The starting design was an antibody Fv sitting against a Zn finger protein from Thermoproteus, with its heavy chain making most of the contact. The target sequence used may be just one domain of that protein.

Target: MIVFQTDFKCPRCGRLLTFVEDDSAIWLGCDHCLRYVKIDRRGVRRYWNYVQHRVLWRDLLRDLYESFELAVVS

Starting Fv: VH: QVQLVESGAEVKKPGSSVKVSCKASGGSSSSPISSWVRQAPGQGPEWMGGIAELVDLTKYAPKFQGRVTITADDFAGTVYMELSSLRSEDTAMYYCAKRRYLGNNFTLDVWGKGTTVTVSS VL: QSVLTQPPSVSAAPGQKVTISCSGSSSDIEKAYISWYQQLPGTAPKLLIYDNSERPSGIPDRFSGSKSGTSATLGITGLQTGDEADYYCGTADSSNKLIYVFGGGTKLTVL

Modelled complex:
């Protein structure tokens, strides 16, 4: 299990969002507002770069943040 | 650079359905947030609906609620729009577009070239 | 649901300036972040302005955007014949950003 605080701010309260990763899933969310978005870890394949032979984690986090914005701020 | 290609033009009879696909290409992942927009001849663009794939969120414009279905093919970068109970006034150019959070809101950053759906007897 | 109103047409001579307005209810525009799209004849719309006044890379600075009160404005200076197009304002819905709304459009003629 990997857990760290990101540089993305919660749109509701302004606190930094927490990233969580385990064997099955990835989450991004606000520990204060108790709101999270979740993806199946297999979805990481969407972000595989065949030229650089690595996962584009920055793109994944950006997309997850934008999805958090849609899910929380409504 | 992401490019969006809609499926080919279609001619349909009234009362039938059409399903248009939109495939993203260009070697890197495309935004998982999409919209479908149509434009009848001589008219402005009309937002039909959108999908946020990562959170399974779909919204439709009230005008199309009940007739439109927007789906995505997992993480393959393909999005679909199906419009049922077609009428002659559904004759239009249909665009897919990808949304991006730019500044303080979501814009339609990347547009496909569009595909024509013609409804005639 | 928000409604965005634009004049149906505007015109000006080459080299001149034109403005295109996008109006709505005060609550719809005051809190909105307006984008502008250019649609050249026979092509798909292209993002021209976002976040009321920001230009994407590749958009020349003779295109400008502003917002005041219940109105947003697209300005085009140094008009060229190639600017002859339809122009649309648009914004995400304030309560649900997945929902989107366009203005009715403005046809720019360069005479």
């Amino acid at each position: 299990m990997i857990v760290f605080q990101t540089d993305f701010k919660c749109p509701r309260c302004g606190r930094l969002l927490t990233f969580v990763e385990d064997d099955s899933a990835i989450w991004l969310g606000c520990d204060h507002c108790l709101r999270y978005v979740k993806i199946d870890r297999r979805g990481v394949r969407r972000y595989w770069n065949y030229v650089q032979h690595r996962v584009l984690w920055r793109d994944l986090l950006r997309d997850l943040y934008e999805s958090f914005e849609l899910a929380v701020v409504s | 650079q992401v490019q969006l290609v809609e499926s080919g033009a279609e001619v349909k009879k009234p009362g039938s359905s059409v399903k248009v696909s939109c495939k993203a290409s260009g070697g890197s992942s495309s935004s998982p947030i999409s919209s479908w927009v149509r434009q009848a001849p001589g008219q402005g663009p009309e937002w039909m609906g959108g999908i946020a794939e990562l959170v399974d969120l779909t919204k439709y414009a009230p005008k199309f609620q009940g007739r439109v279905t927007i789906t995505a093919d997992d993480f393959a970068g393909t999005v679909y729009m199906e419009l049922s109970s077609l009428r002659s006034e559904d004759t239009a150019m249909y665009y897919c577009a990808k949304r991006r959070y730019l500044g303080n809101n979501f814009t339609l950053d990347v547009w496909g070239k569009g595909t024509t759906v013609t409804v005639s007897s | 649901q928000s409604v965005l109103t634009q004049p149906p047409s505007v015109s000006a001579a080459p080299g001149q300036k034109v403005t295109i307005s996008c109006s709505g209810s005060s609550s719809d525009i005051e809190k909105a972040y307006i984008s502008w799209y250019q649609q050249l004849p026979g092509t798909a719309p292209k993002l021209l302005i976002y976040d009321n006044s920001e230009r994407p890379s590749g958009i020349p600075d003779r295109f400008s955007g502003s917002k005041s009160g219940t109105s947003a404005t697209l300005g085009i200076t140094g008009l060229q014949t190639g600017d002859e197009a339809d122009y649309y304002c648009g914004t995400a819905d304030s309560s649900n950003k997945l929902i989107y709304v366009f203005g009715g459009g403005t046809k720019l003629t360069v005479l």

Every structure and change in binding below was predicted by computer, and none was measured. H: and L: mark the binder's heavy and light chains, numbered sequentially rather than by an antibody scheme. Residues without a prefix are the target's.

CDR-H1 lay against the helical residues R46 and Y47, and H:E53 in CDR-H2 formed a salt bridge with R46. The hydrophobic tip of CDR-H2 reached V37 and I39 on a strand. CDR-H3 followed an acidic helix face bearing D63, E66 and E69, while L70 on that helix was surrounded by hydrophobic side chains from both chains. This design served as the first lead, and each mutant was built on the current lead and compared with it.

## Mutant 1: L:S94D

L:S94, in CDR-L3, had no steady contact with the target. With L:S94D, the binder was predicted to grip about as tightly as the current lead, so the serine stayed. The aspartate found no partner either, which probably left its charge with little to influence.

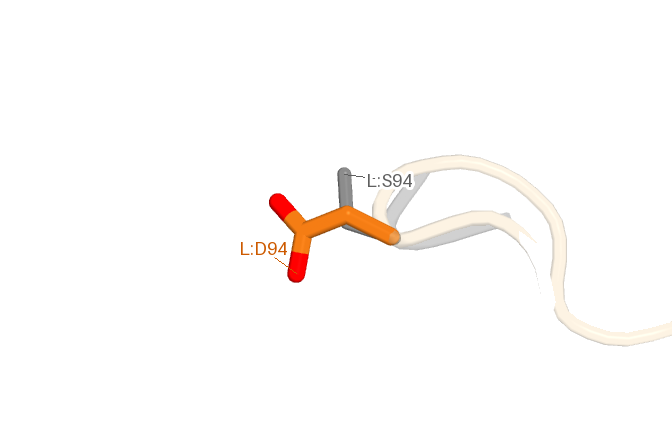
L:S94D is shown with the old side chain in gray and the new one in orange; target residues, blue in these close-ups, are too distant to appear here. These views use one predicted model apiece and draw its polar contacts as dashes; the discussion ignores those that don't recur across predictions.

## Mutant 2: H:F106M

The ring of H:F106, in CDR-H3, rested against E66, E69 and L70. The computed outcome of H:F106M was essentially no change, and it was not kept. Methionine touched only L70, while H:Y101 picked up a hydrogen bond to E69. Covering the leucine may be the main job here, or the new bond may have offset the lost packing.

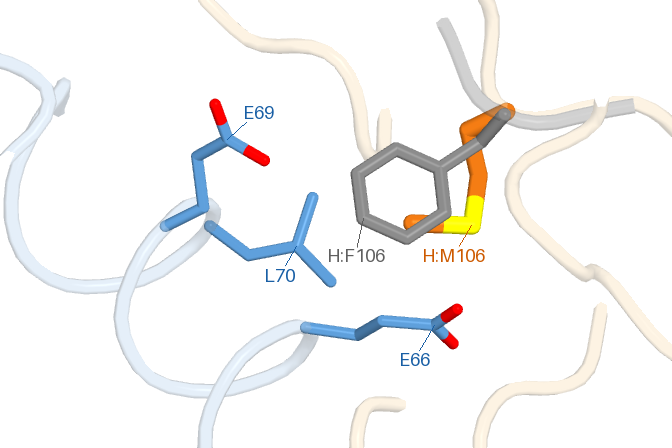
H:F106M is shown with target residues E66, E69 and L70.

## Mutant 3: H:S30N and H:E53R

H:S30 had a backbone hydrogen bond with R46, the same arginine that paired with H:E53. Together, H:S30N and H:E53R weakened predicted binding and were dropped.

The asparagine preserved the backbone bond, and H:L54 gained contact with S67, but H:R53 now put a positive charge beside R46. Turning attraction into repulsion is the likeliest explanation, although neither mutation was tried alone.

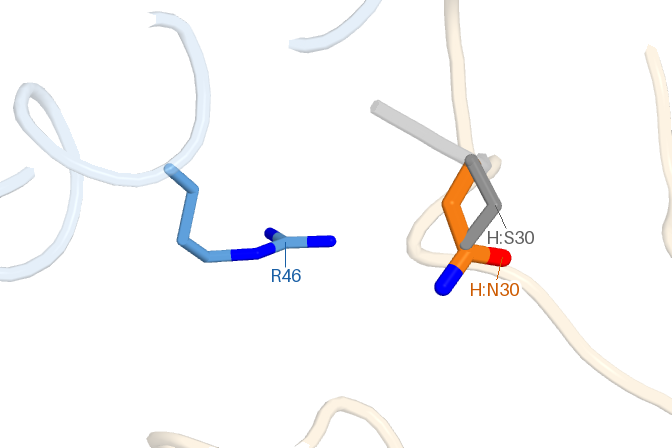
H:S30N is shown with target residue R46.

## Mutant 4: H:Y101N

H:Y101, in CDR-H3, lay against E66 and E69 and had a backbone hydrogen bond with E66. Once H:Y101N was made, the modelled grip was tighter, and this mutant became the current lead.

Asparagine kept both interactions with E66 and hydrogen-bonded to E69, while L:K97 lost its salt bridge to E69. A compact amide can donate a hydrogen bond to a carboxylate, and it may fit this acidic face more easily than a bulky ring.

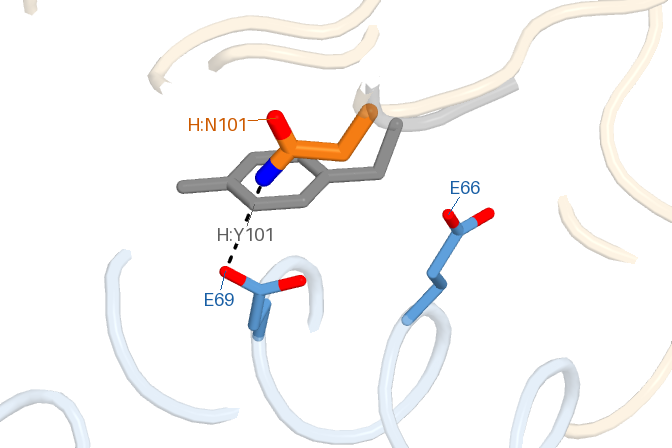
H:Y101N is shown with target residues E66 and E69.

## Mutant 5: H:S30A

H:S30 still had its backbone hydrogen bond with R46. The predicted effect of H:S30A on engagement was negligible, so the lead stood.

Alanine only grazed R46 and D63, and H:R100 no longer leaned on E66. However, H:S28 settled against Y47 and D59, hydrogen-bonding to the latter. CDR-H1 seemed able to trade one set of contacts for another at little cost.

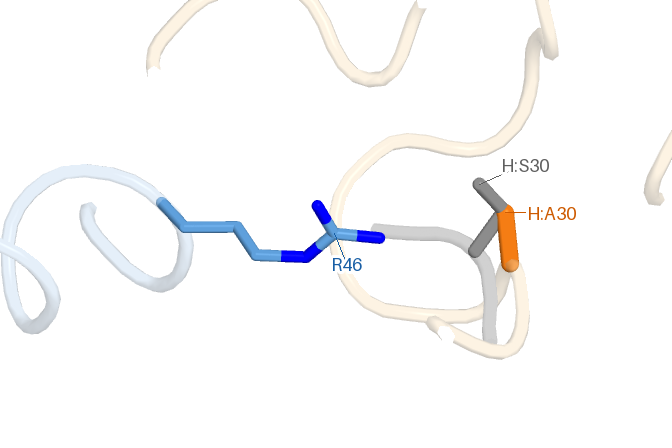
H:S30A is shown with target residue R46.

## Mutant 6: H:L54Y and H:V55A

At the tip of CDR-H2, H:L54 touched I39, D63 and L64, and H:V55 touched V37 and S67. Combining H:L54Y with H:V55A strengthened computed binding, and both were carried forward.

Tyrosine kept the leucine's partners, extended to K38 and Y47, and hydrogen-bonded to R46 and Y47. Its backbone also bonded to the backbone of K38, while H:A55 made a backbone hydrogen bond with R35. Elsewhere, R46 gained a backbone bond with framework residue H:D74, lost the one with H:S30, and was no longer near the like charge of H:K98.

Plausibly, the smaller residue at 55 let the loop approach the strand while tyrosine filled the space between strand and helices. This comparison could not divide the credit between them.

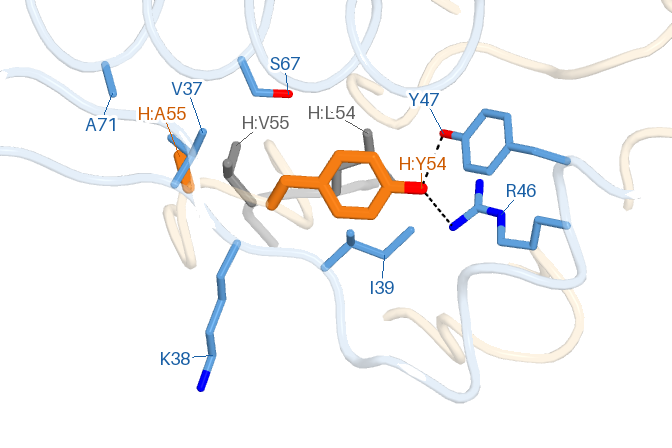
H:L54Y and H:V55A are shown with target residues including V37, K38, I39, R46, Y47 and S67.

## Mutant 7: L:S95R

L:S95, in CDR-L3, just brushed S74 at the target's C-terminus. With L:S95R, the expected grip was about the same, and the mutation was not adopted. Arginine made only glancing contact with V73 and S74, so it probably remained mostly in solvent.

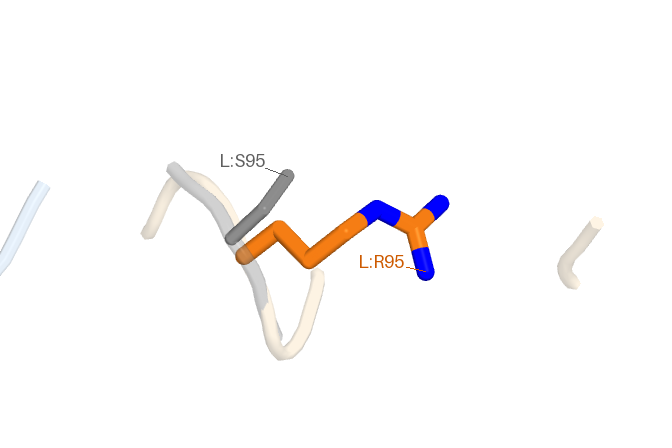
L:S95R is shown with no target residue near enough to be drawn.

## Mutant 8: H:Y54R

H:Y54 was nestled among K38, I39, Y47, D63 and L64, with hydrogen bonds to R46, Y47 and the K38 backbone. The modelled outcome of H:Y54R was no real change, so tyrosine stayed.

Arginine retained the K38 backbone bond and lay along K38, I39, L64 and S67, while H:L57 gained contact with A71. The tyrosine's bonds to R46 and Y47 disappeared, as did the links from H:E53 and H:D74 to R46. The contacts do not fully explain why this cost so little, but arginine's long aliphatic stem may have stood in for the ring.

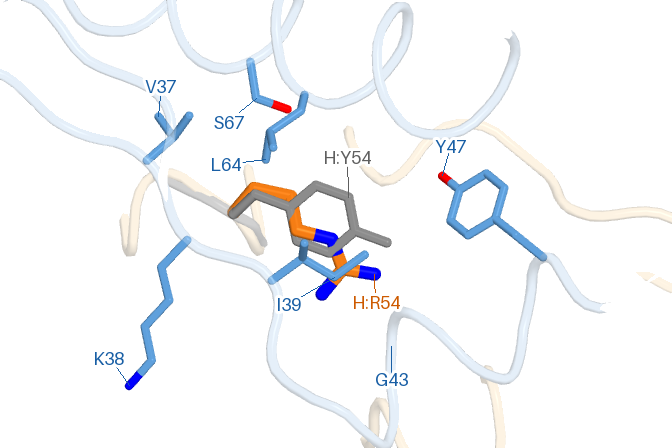
H:Y54R is shown with target residues including K38, I39, Y47, L64 and S67.

## Mutant 9: H:R99M and H:N101P

In CDR-H3, H:R99 had no stable target contact, and H:N101 hydrogen-bonded to E69. Making H:R99M and H:N101P together strengthened predicted binding and gave a new lead.

Methionine did not engage the target either, while proline sat against E66 and E69 without the hydrogen bond. H:L57 gained contact with A71, H:F106 lost touch with E66, and the bond from H:D74 to R46 went. Proline restricts the backbone and may have held the loop in a suitable shape, but an indirect contribution from methionine is also possible.

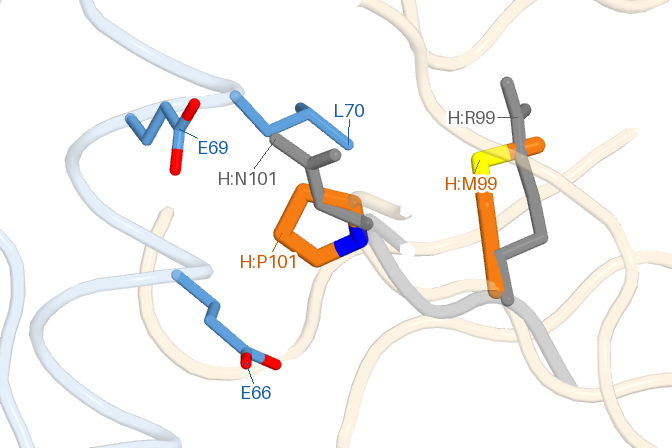
H:N101P and H:R99M are shown with target residues E66, E69 and L70.

## Mutant 10: H:A55V

H:A55 had a backbone hydrogen bond with R35. Once H:A55V restored the starting residue, the binder was predicted to grip more loosely, and alanine was retained.

Valine touched V37 again, but the R35 bond was gone. So were the packing of H:Y54 against Y47, the contact of H:L57 with A71, and the salt bridge from H:R100 to D63. This single reversion supported alanine in its own right and suggested that a branched side chain here shifts the surrounding interface.

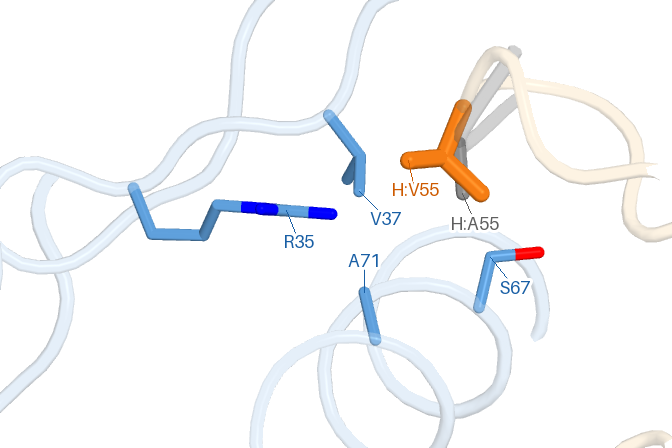
H:A55V is shown with target residues R35, V37, S67 and A71.

## Mutant 11: H:S29L and H:Y54K

H:S29, in CDR-H1, lay against R46 and Y47, both also hydrogen-bond partners of H:Y54. The computed outcome of H:S29L plus H:Y54K was a large loss, and the pair was rejected.

The model could not place this binder reliably, so there were no new contacts to interpret. Leucine may have crowded R46 and Y47, or lysine may have been poorly accommodated. Since arginine had been tolerated at 54, positive charge alone is an unconvincing explanation.

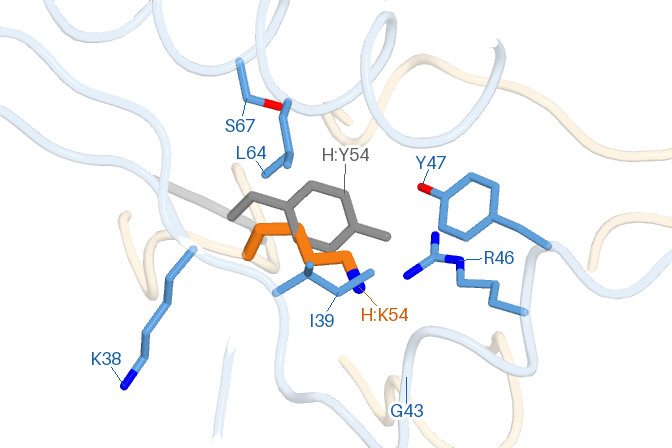
H:Y54K is shown on the variant laid onto the earlier design's pose, with target residues including K38, I39, R46 and Y47.

## Mutant 12: H:Y54M and H:L57W

H:Y54 spanned the strand and helices, while H:L57, further along CDR-H2, touched A71. H:Y54M with H:L57W weakened modelled binding, and neither was kept.

Methionine preserved the packing and the K38 backbone bond but not the hydrogen bonds to R46 and Y47. Tryptophan lay against L70 instead of A71. Despite some new contacts, including H:F106 with V73, the H:E53–R46 and H:R100–D63 salt bridges were lost, along with a backbone bond between L:K97 and S74. Arginine at 54 had given up the same tyrosine bonds without a clear penalty, so tryptophan's bulk is a reasonable, though unproven, suspect.

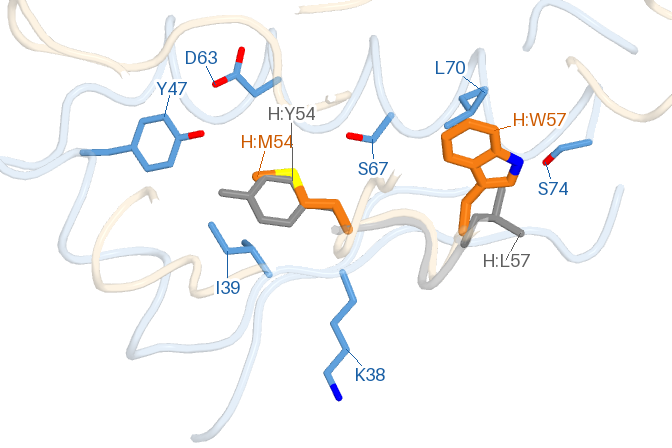
H:Y54M and H:L57W are shown with target residues including K38, I39, Y47, D63 and L70.

## Mutant 13: H:A52I

H:A52, in CDR-H2, made only slight contact with L70. With H:A52I, the predicted grip was far looser, and the lead stood.

No trustworthy bound arrangement emerged. Because this was a single mutation, the isoleucine was responsible, perhaps by colliding with the helix or distorting CDR-H2. A light contact does not necessarily mean there is room to grow.

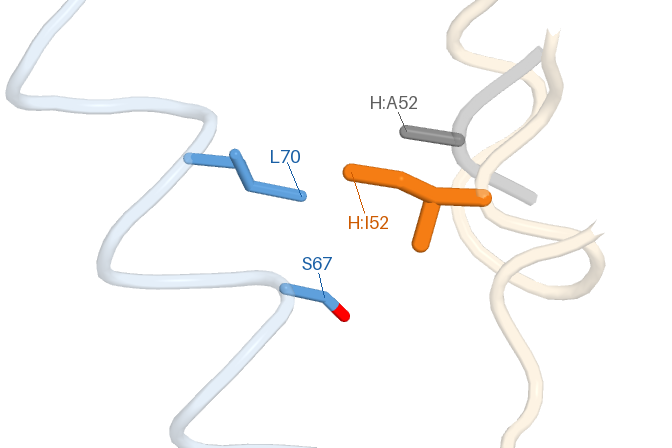
H:A52I is shown with target residues S67 and L70.

## Mutant 14: H:L57R and H:P101Y

H:L57 rested on A71, and H:P101 on E66 and E69. The predicted result of H:L57R plus H:P101Y was a severe loss of engagement, and both were discarded.

The binder's position was too uncertain to assign contacts. Arginine may have been unsuitable beside the nonpolar L70 and A71, while tyrosine undid the earlier changes at 101. The starting design had docked with that tyrosine, which casts some suspicion on the arginine or the combination.

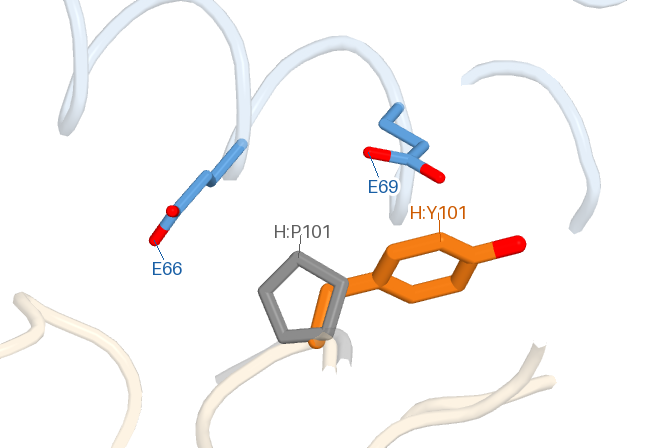
H:P101Y is shown on the variant laid onto the earlier design's pose, with target residues E66 and E69.

## Mutant 15: L:L98I

L:L98, in CDR-L3, was in contact with L70. L:L98I left computed binding much as it was and was not taken forward. Isoleucine still touched L70, although H:L57 lost contact with A71. Either aliphatic shape appeared adequate here.

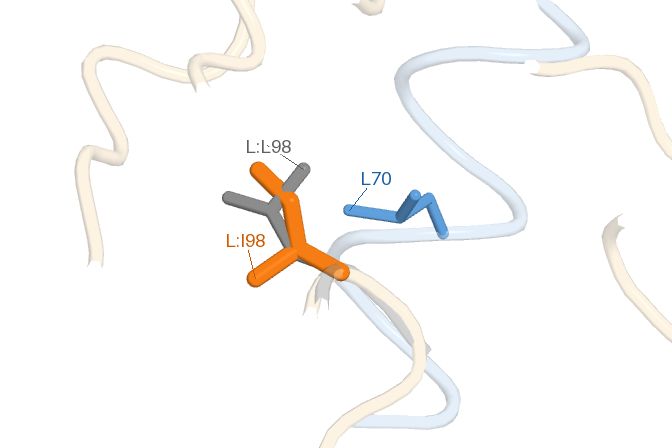
L:L98I is shown with target residue L70.

## The final design and what the target wants

The best design was mutant 9, carrying H:L54Y, H:V55A, H:R99M and H:Y101P relative to the start. Its predicted binding was far better than that of the starting Fv, and its interface was modelled with confidence.

Final Fv: VH: QVQLVESGAEVKKPGSSVKVSCKASGGSSSSPISSWVRQAPGQGPEWMGGIAEYADLTKYAPKFQGRVTITADDFAGTVYMELSSLRSEDTAMYYCAKMRPLGNNFTLDVWGKGTTVTVSS VL: QSVLTQPPSVSAAPGQKVTISCSGSSSDIEKAYISWYQQLPGTAPKLLIYDNSERPSGIPDRFSGSKSGTSATLGITGLQTGDEADYYCGTADSSNKLIYVFGGGTKLTVL

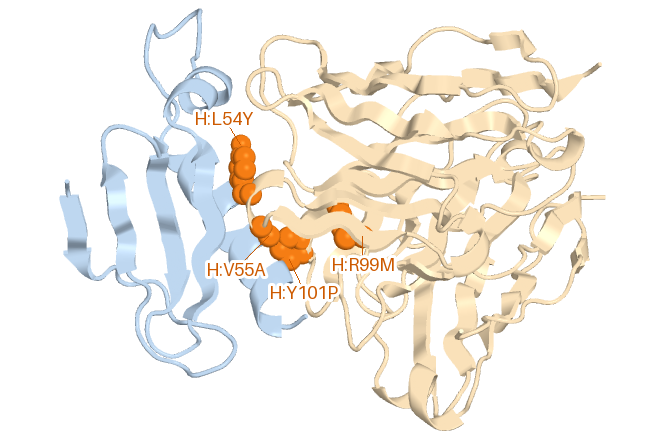
The final complex is shown with the target in pale blue, the binder in pale orange, and side chains that differ from the start as orange spheres.

The predictions favored a CDR-H2 that could hydrogen-bond along the target strand at R35 and K38. That meant alanine rather than valine at H:55, next to a large residue at H:54 reaching I39 and L64, where tyrosine and arginine performed similarly. H:52 was best left small.

On the acidic helix, they favored a compact residue at H:101, first asparagine and then proline alongside H:M99. H:R100 paired with D63 and E66, and H:E53 with R46, though neither binder residue was tested alone. L70 was covered by the hydrophobic H:I33, H:F106 and L:L98, with conservative swaps tolerated at the latter two. Added charge at L:94 or L:95 brought no predicted benefit.

The clearest things to avoid were branched side chains at H:52 and H:55. Arginine at H:53, tryptophan or arginine at H:57, and the pairing of H:S29L with H:Y54K were also disfavored, with the caveat that this evidence came only from double mutants.